Client: The target is an ASCH domain-containing protein from Planococcus.

Target sequence: MEHKMKLYEEPFRAIQSGKKTVEIRLHDPKRRKLKENDTIEFTKLPSEDEKLLVKITKLCTYPTFREMFEDIPAEKFGIVDNNIEKRVESIHTLYSPAREQEWGSLAIEIELLFP

Starting minibinder: QLTDEELVSLMLGAMQLASVDEDADEEEEEEEEQEGNTAAARRRRRIRRYRRLFYQHGKPALLRYLRRQQ

Predicted complex (target, then binder):
Amino acid sequence: MEHKMKLYEEPFRAIQSGKKTVEIRLHDPKRRKLKENDTIEFTKLPSEDEKLLVKITKLCTYPTFREMFEDIPAEKFGIVDNNIEKRVESIHTLYSPAREQEWGSLAIEIELLFP
Amino acid sequence: QLTDEELVSLMLGAMQLASVDEDADEEEEEEEEQEGNTAAARRRRRIRRYRRLFYQHGKPALLRYLRRQQ
Repeated sequence: MEHKMKLYEEPFRAIQSGKKTVEIRLHDPKRRKLKENDTIEFTKLPSEDEKLLVKITKLCTYPTFREMFEDIPAEKFGIVDNNIEKRVESIHTLYSPAREQEWGSLAIEIELLFP
Repeated sequence: QLTDEELVSLMLGAMQLASVDEDADEEEEEEEEQEGNTAAARRRRRIRRYRRLFYQHGKPALLRYLRRQQ
């Protein structure tokens, strides 16, 4: 099955270059439809003029983003920081603590499919 | 309480790491309407405003907007 999702430019470029192999999302109802071996078409924001196609190789759920960050090395997200407390504070600007508590977090391990 | 500069710094850091679908903003707006005008609700509204500027116009436009606020 093919899914369509959007990425900010930095994570888009990190996936495109192979630096980022794990995408991070809230485990909301839309993400609960994802299955291993499904494909995702990522569209780059804000211009929506570039796309990437990937295959889902692994799906991991966590009750919180902190638990995800403790389990998955920062490099797989395409970043180099080692301050998990600040990273949790940062991710909460995108996904509120209330929504994190309601749904949990999802790590999506991916493999680029060449055009 | 975080300043707007600190808040945006955290948000930009998160945007290197993760992305948000547009329907998440709608759900947060509904939650904030129920919470009233708390400091936390005002902060989330500012974050959504900055995310919308980025979503609509890109990172350079957001950074220009922030510089004009000073």

Consultant: All structures and binding outcomes here are computed predictions, with no measurements behind them.

Client: The first mutant is G13E+A24Q. Binder Gly13 has no steady contact, and Ala24 only grazes target Arg99. Is this likely to hurt the interaction?

Consultant: No, it should help. Glu13, in helix 1, forms a salt bridge with target Lys86 and a hydrogen bond to Ser90. Gln24, in helix 2, rests against target Arg31 and Tyr95, hydrogen-bonding to the tyrosine. The longer side chains probably reach partners the small ones cannot. This mutant becomes the reference, the design that further edits build on.

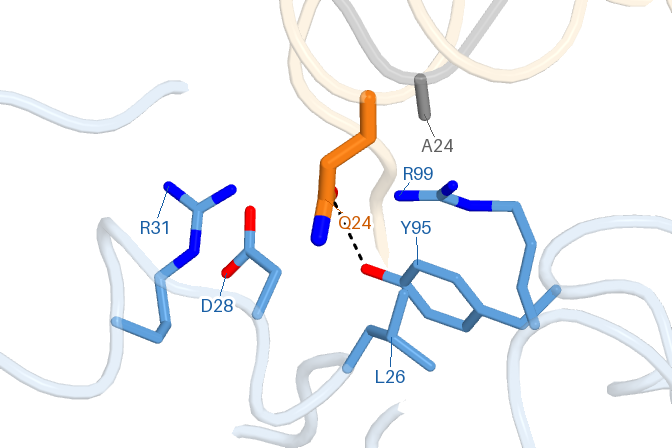
A24Q, with the old side chain gray, the new one orange, and target residues including Arg31, Tyr95 and Arg99 blue. Dashes in these pictures mark polar contacts in a single prediction; a bond that most other predictions lack is treated as absent in the text.

Client: Binder Leu10 lies against target Lys86, Glu89 and Ser90, and Glu28 against target Arg99. What happens with L10I+E28Q?

Consultant: Predicted binding gets weaker. Ile10 trades target Lys86 for Thr93, and binder positions 10 and 13 both lose hydrogen bonds to target Ser90. Gln28 gains bonds to the target backbone at Leu94 and Ser96. Isoleucine's branching may shift helix 1, or the charge at 28 may matter.

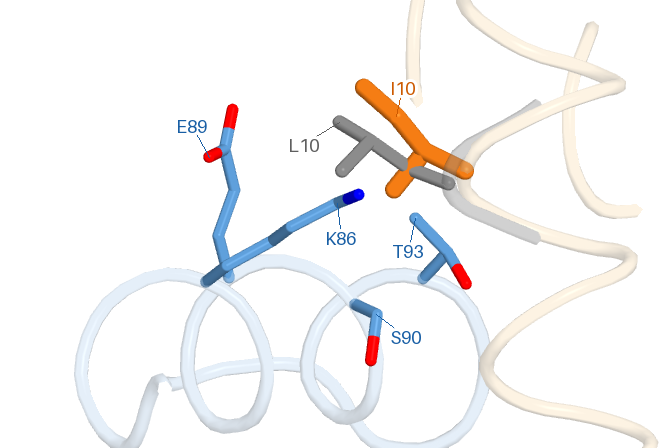
L10I beside target Lys86, Glu89, Ser90 and Thr93.

Client: Binder Gln16 touches target Glu10, Asp21 pairs with target Arg25 and Arg31, Gln24 bonds to target Tyr95, and Tyr55 meets target Tyr8 and Leu45. Would you expect Q16M+D21Y+Q24E+Y55F to loosen the hold?

Consultant: Yes, the modelled hold loosens greatly. Met16 adds contacts with target Pro11 and Ile79, but Tyr21 has no steady partner, Glu24 sits near the like charge of target Asp28, and Phe55 loses target Leu45. Binder Ser19 also loses hydrogen bonds. Removing Asp21's salt bridges is a plausible cause, though no edit is isolated.

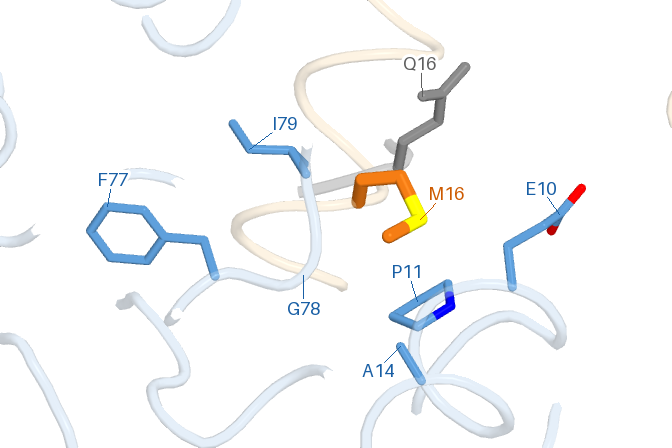
Q16M among target Glu10, Pro11, Phe77 and Ile79.

Client: L10R+Y55R replaces the leucine on target Lys86, Glu89 and Ser90, and the tyrosine on target Tyr8 and Leu45. What is the predicted consequence?

Consultant: None, roughly. Arg10 forms a salt bridge with target Glu89 but approaches positive Lys86, while Arg55 keeps only target Leu45. Gains and losses may cancel, and the reference stays.

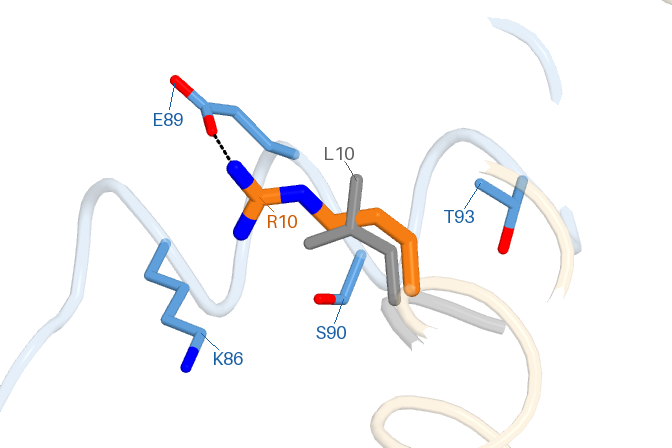
L10R with target Lys86, Glu89 and Ser90.

Client: Binder Leu7 and Arg44 brush target Thr93 and Ser96 respectively, Asp23 pairs with target Lys30 and Arg31, and Tyr55 covers target Tyr8 and Leu45. Does L7T+D23P+R44E+Y55M lose or gain affinity against the reference?

Consultant: It loses predicted affinity. Thr7 and Glu44 remain marginal and Met55 adds target Pro46, but Pro23 makes no lasting contact. Giving up an acid beside the target's basic patch is the likeliest cost.

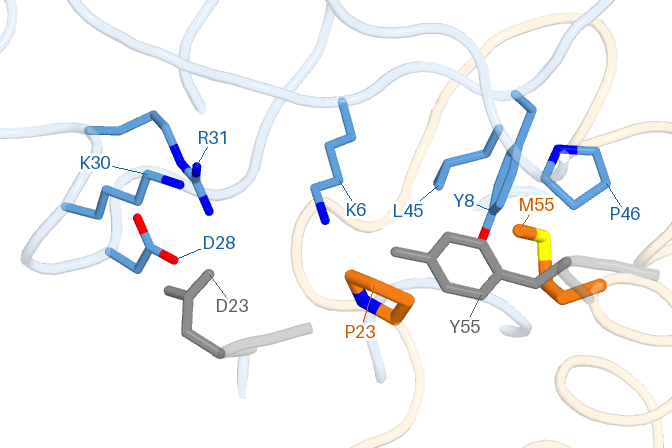
Y55M and D23P with target Tyr8, Lys30, Arg31, Leu45 and Pro46.

Client: Binder Glu13 engages target Lys86 and Ser90, and Ala14 sits on target Ser90 and Leu94. After E13D+A14L, how well does it bind?

Consultant: Much less well, by prediction. Asp13 seems too short to keep glutamate's salt bridge and hydrogen bond. Leu14 adds target Ile91, but its bulk may displace the nearby binder loop, where Ser19 and Val20 lose contacts with target Tyr95.

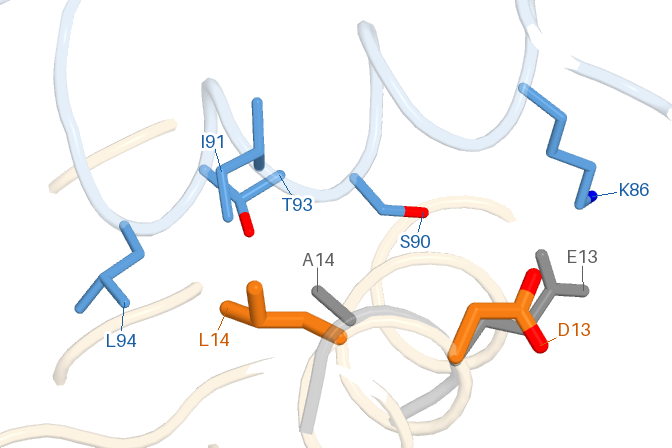
A14L and E13D facing target Lys86, Ser90, Ile91 and Leu94.

Client: E13Q+A14S+M15Q+E22I changes those same two residues, plus Met15, which lies on target Tyr8 and Leu94, and Glu22, which pairs with target Lys6. Is that likely to hurt?

Consultant: Yes, it is expected to hurt badly. Gln13 hardly reaches target Lys86 and Ser90, and Ile22 cannot form a salt bridge. Ser14 keeps alanine's neighbours, while Gln15 retains only target Tyr8. The lost charge pairs probably contribute; Glu13 may need both its length and its charge.

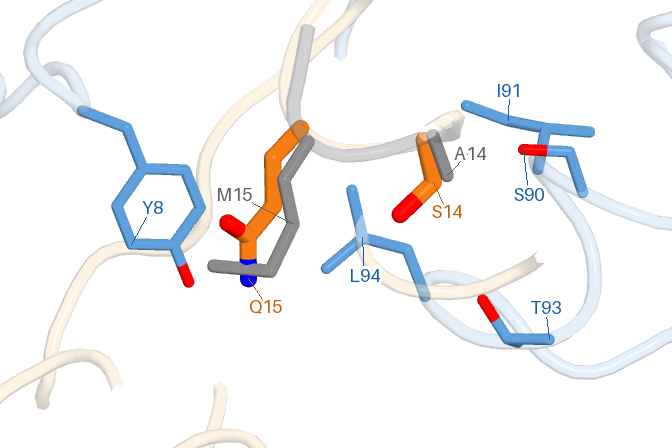
A14S and M15Q near target Tyr8, Ser90 and Leu94.

Client: In the binder loop, Asp21 bonds to the backbone of target Lys6 and pairs with Arg25 and Arg31. Binder Phe54 has no steady partner. Would D21F+F54N loosen the hold?

Consultant: Yes, sharply, in the model. Phe21 leans on target Met5, Lys6 and Arg25, Asn54 stays unengaged, and binder Glu22 loses its salt bridge. As with tyrosine at 21, a ring seems a poor substitute for a carboxylate between arginines.

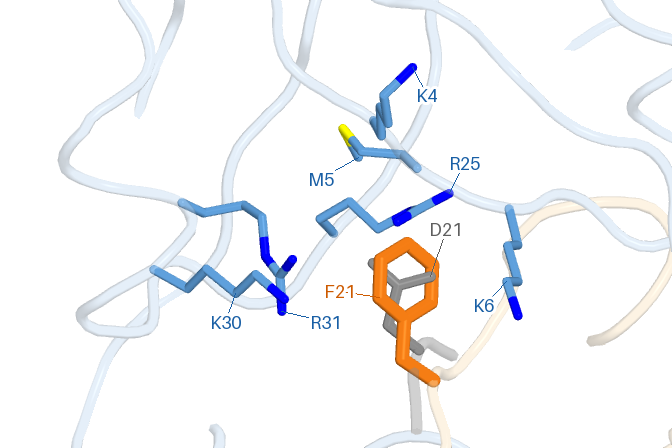
D21F among target Met5, Lys6, Arg25 and Arg31.

Client: Binder Gln24 touches target Arg31 and Tyr95, while Gln56 makes no regular contact. Describe the predicted consequence of Q24D+Q56R.

Consultant: Decline. Asp24 gains a salt bridge with target Arg31, but loses Tyr95 and lies near negative Asp28. Arg56 merely skims target Pro46. Charge at 24 apparently cannot replace the reach to the tyrosine.

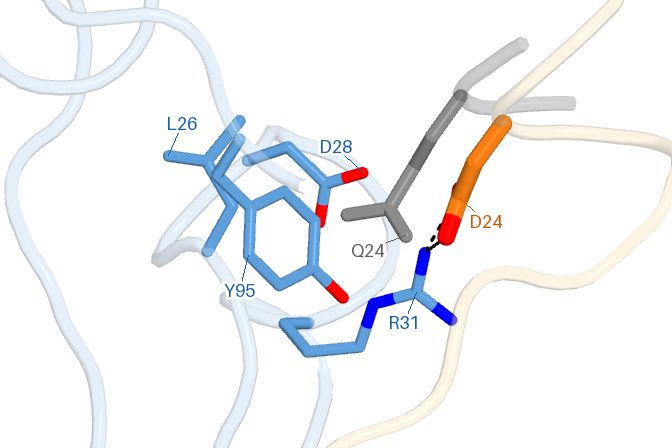
Q24D with target Leu26, Asp28, Arg31 and Tyr95.

Client: Binder Val20 rests on target Leu94 and Tyr95, and Gln24 bonds to that same tyrosine. Does V20T+Q24F gain or lose affinity?

Consultant: Computed affinity falls. Thr20 hydrogen-bonds to target Tyr8 but leaves Leu94, and Phe24 finds no stable partner. Either the reduced hydrophobic packing at 20 or the missing polar contact at 24 could explain it.

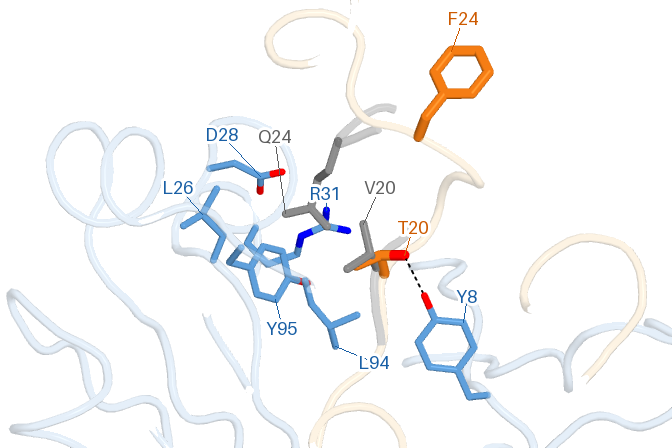
V20T and Q24F beside target Tyr8, Arg31, Leu94 and Tyr95.

Client: Binder Met15 spans target Tyr8 and Leu94, and Glu31 pairs with target Arg99 near Glu102. How well does it bind after M15K+E31Y?

Consultant: Less well, the prediction says. Lys15 keeps only target Tyr8, and Tyr31 lies against target Ala98 and Arg99 without a salt bridge. That loss, or placing a charge beside a hydrophobic patch, may be responsible.

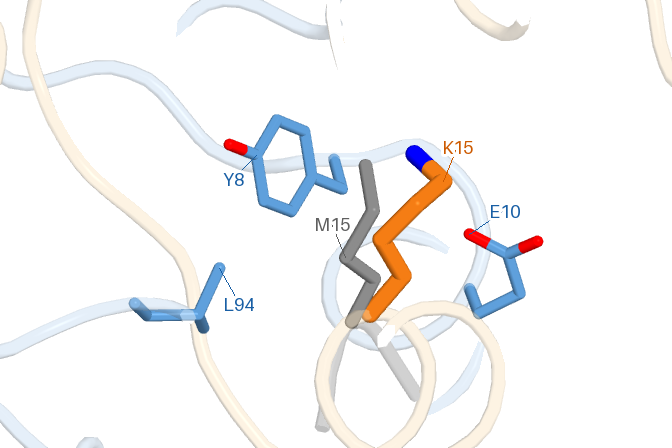
M15K near target Tyr8, Glu10 and Leu94.

Client: Binder Met15 and Val20 share target Leu94, and also touch target Tyr8 and Tyr95 respectively. Is M15A+V20M likely to hurt?

Consultant: No, it is predicted to help. Ala15 keeps target Tyr8, Met20 covers target Leu94 and Tyr95, and binder Ala14 and Ser19 gain contacts with target Ile91 and Arg25 respectively. Moving bulk from helix to loop may let the binder settle more closely. Both edits join the reference.

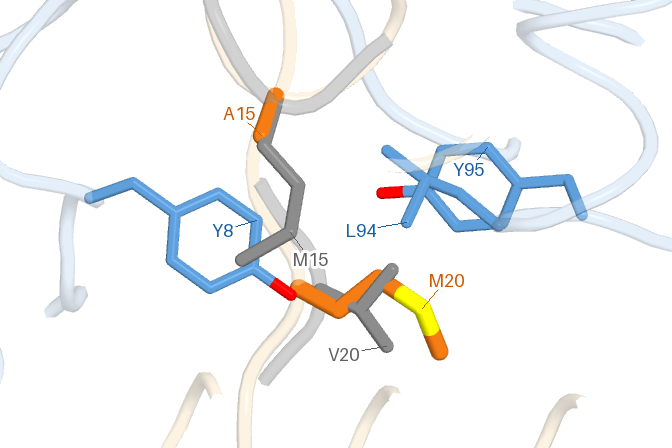
V20M and M15A with target Tyr8, Leu94 and Tyr95.

Client: Binder Met20 now sits on target Leu94 and Tyr95, while Gly58, in a later loop, grazes target Pro46. What happens with M20R+G58L?

Consultant: Modelled binding gets far weaker. Arg20 keeps both neighbours and even bonds to the backbone of target Leu94. Leu58 has no steady contact, and binder Phe54 and Tyr55 lose target Tyr8 and Leu45 respectively. Charge may be costly on this hydrophobic patch, or the loop may need glycine's flexibility.

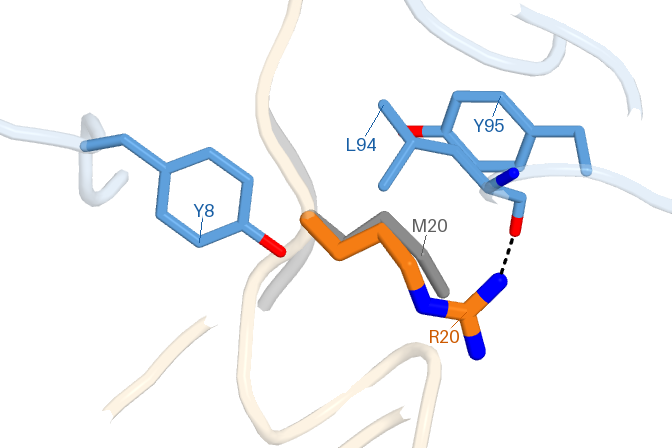
M20R against target Tyr8, Leu94 and Tyr95.

Client: Binder Leu10 touches target Lys86, Glu89 and Ser90, and Met11 brushes target Thr93 and Leu94. Binder Leu17 nestles among target Ile24, Phe69, Ile79 and Arg87, and Gln24 rests on target Tyr95. Would you expect L10R+M11L+L17F+Q24E to loosen the hold?

Consultant: No, the predicted hold tightens, and this becomes the reference. Arg10 pairs with target Glu89, Leu11 stays peripheral, and Phe17 occupies the same pocket, perhaps more fully. Glu24 forms salt bridges with target Arg25 and Arg31 and hydrogen-bonds to Tyr95, combining charge with reach. L10R and Q24E also appear in mutants that do not improve, so context seems to matter and no single edit earns the credit.

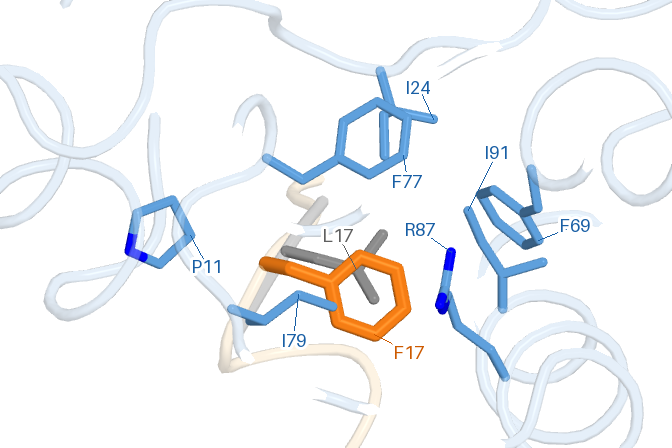
L17F among target Ile24, Phe69, Phe77, Ile79 and Arg87.

Client: Binder Phe54 now touches target Tyr8, and Gln69 has no steady partner. What is the expected consequence of F54H+Q69R?

Consultant: Negligible. His54 still meets target Tyr8, and Arg69 remains unengaged. One ring can probably stand in for the other, and the reference is unchanged.

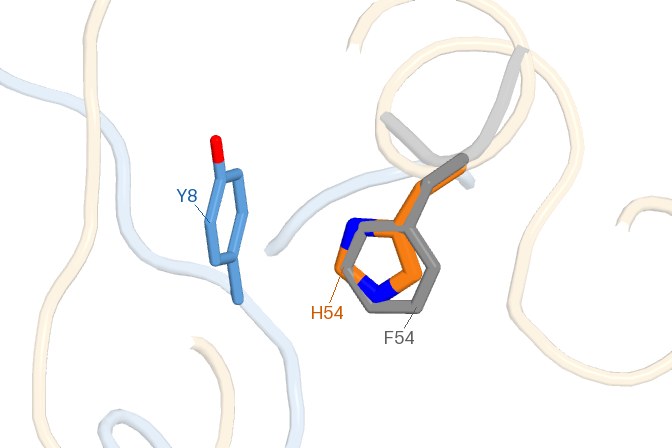
F54H beside target Tyr8.

Client: Binder Arg10 pairs with target Glu89, and Glu28 lies against target Arg99. After R10P+E28D, how well does it bind?

Consultant: Less well than before, by prediction. Pro10 has a backbone hydrogen bond to target Ser90 but no salt bridge. Asp28 still touches target Arg99, although binder Glu31 loses its bridge to that arginine. Proline may strain helix 1, but both mutants that alter Glu28 fare worse, so either edit could matter.

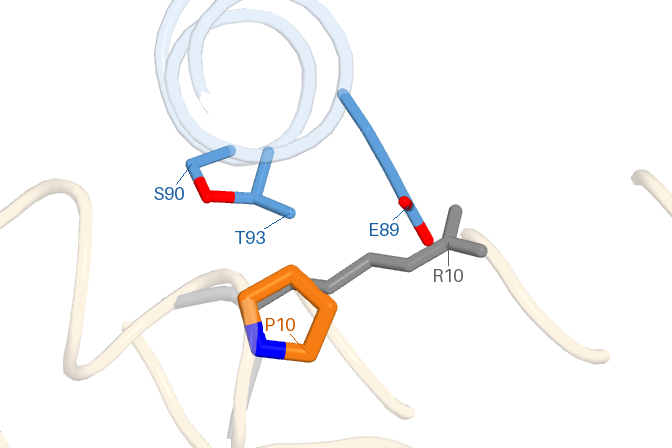
R10P with target Glu89, Ser90 and Thr93.

Client: Which design is best overall?

Consultant: The one carrying L10R+M11L+G13E+M15A+L17F+V20M+A24E relative to the start. Its predicted binding is far better, and its interface is modelled with confidence.

Final sequence: QLTDEELVSRLLEAAQFASMDEDEDEEEEEEEEQEGNTAAARRRRRIRRYRRLFYQHGKPALLRYLRRQQ

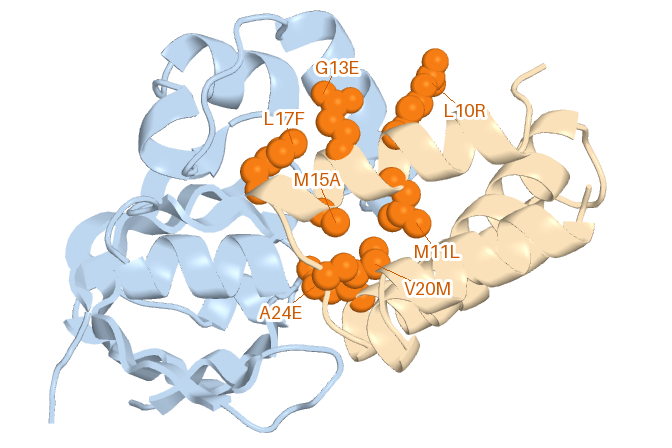
The final complex, with the target pale blue, the binder pale orange, and side chains that differ from the start as orange spheres.

Client: What does this target want from a binder?

Consultant: The predictions favor acids facing the target's basic patch of Arg25, Lys30 and Arg31: binder Asp21, Asp23 and Glu24, the last long enough to reach target Tyr95 as well. Binder Glu13 suits target Lys86 and Ser90, glutamates at 28 and 31 face target Arg99, and Arg10 can pair with target Glu89.

They also favor hydrophobic packing, with binder Phe17 in the pocket around target Ile24 and Phe69, binder Met20 on target Leu94 and Tyr95, and small alanines at binder positions 14 and 15. Binder Ser19 ties the loop to target Tyr8 and Tyr95.

On the binder, they disfavor rings at 21, shortening or neutralizing Glu13, aspartate or phenylalanine at 24, polar or charged residues at 15 and 20, and proline at 10 or 23. Because every mutant combines edits, these preferences remain inferences.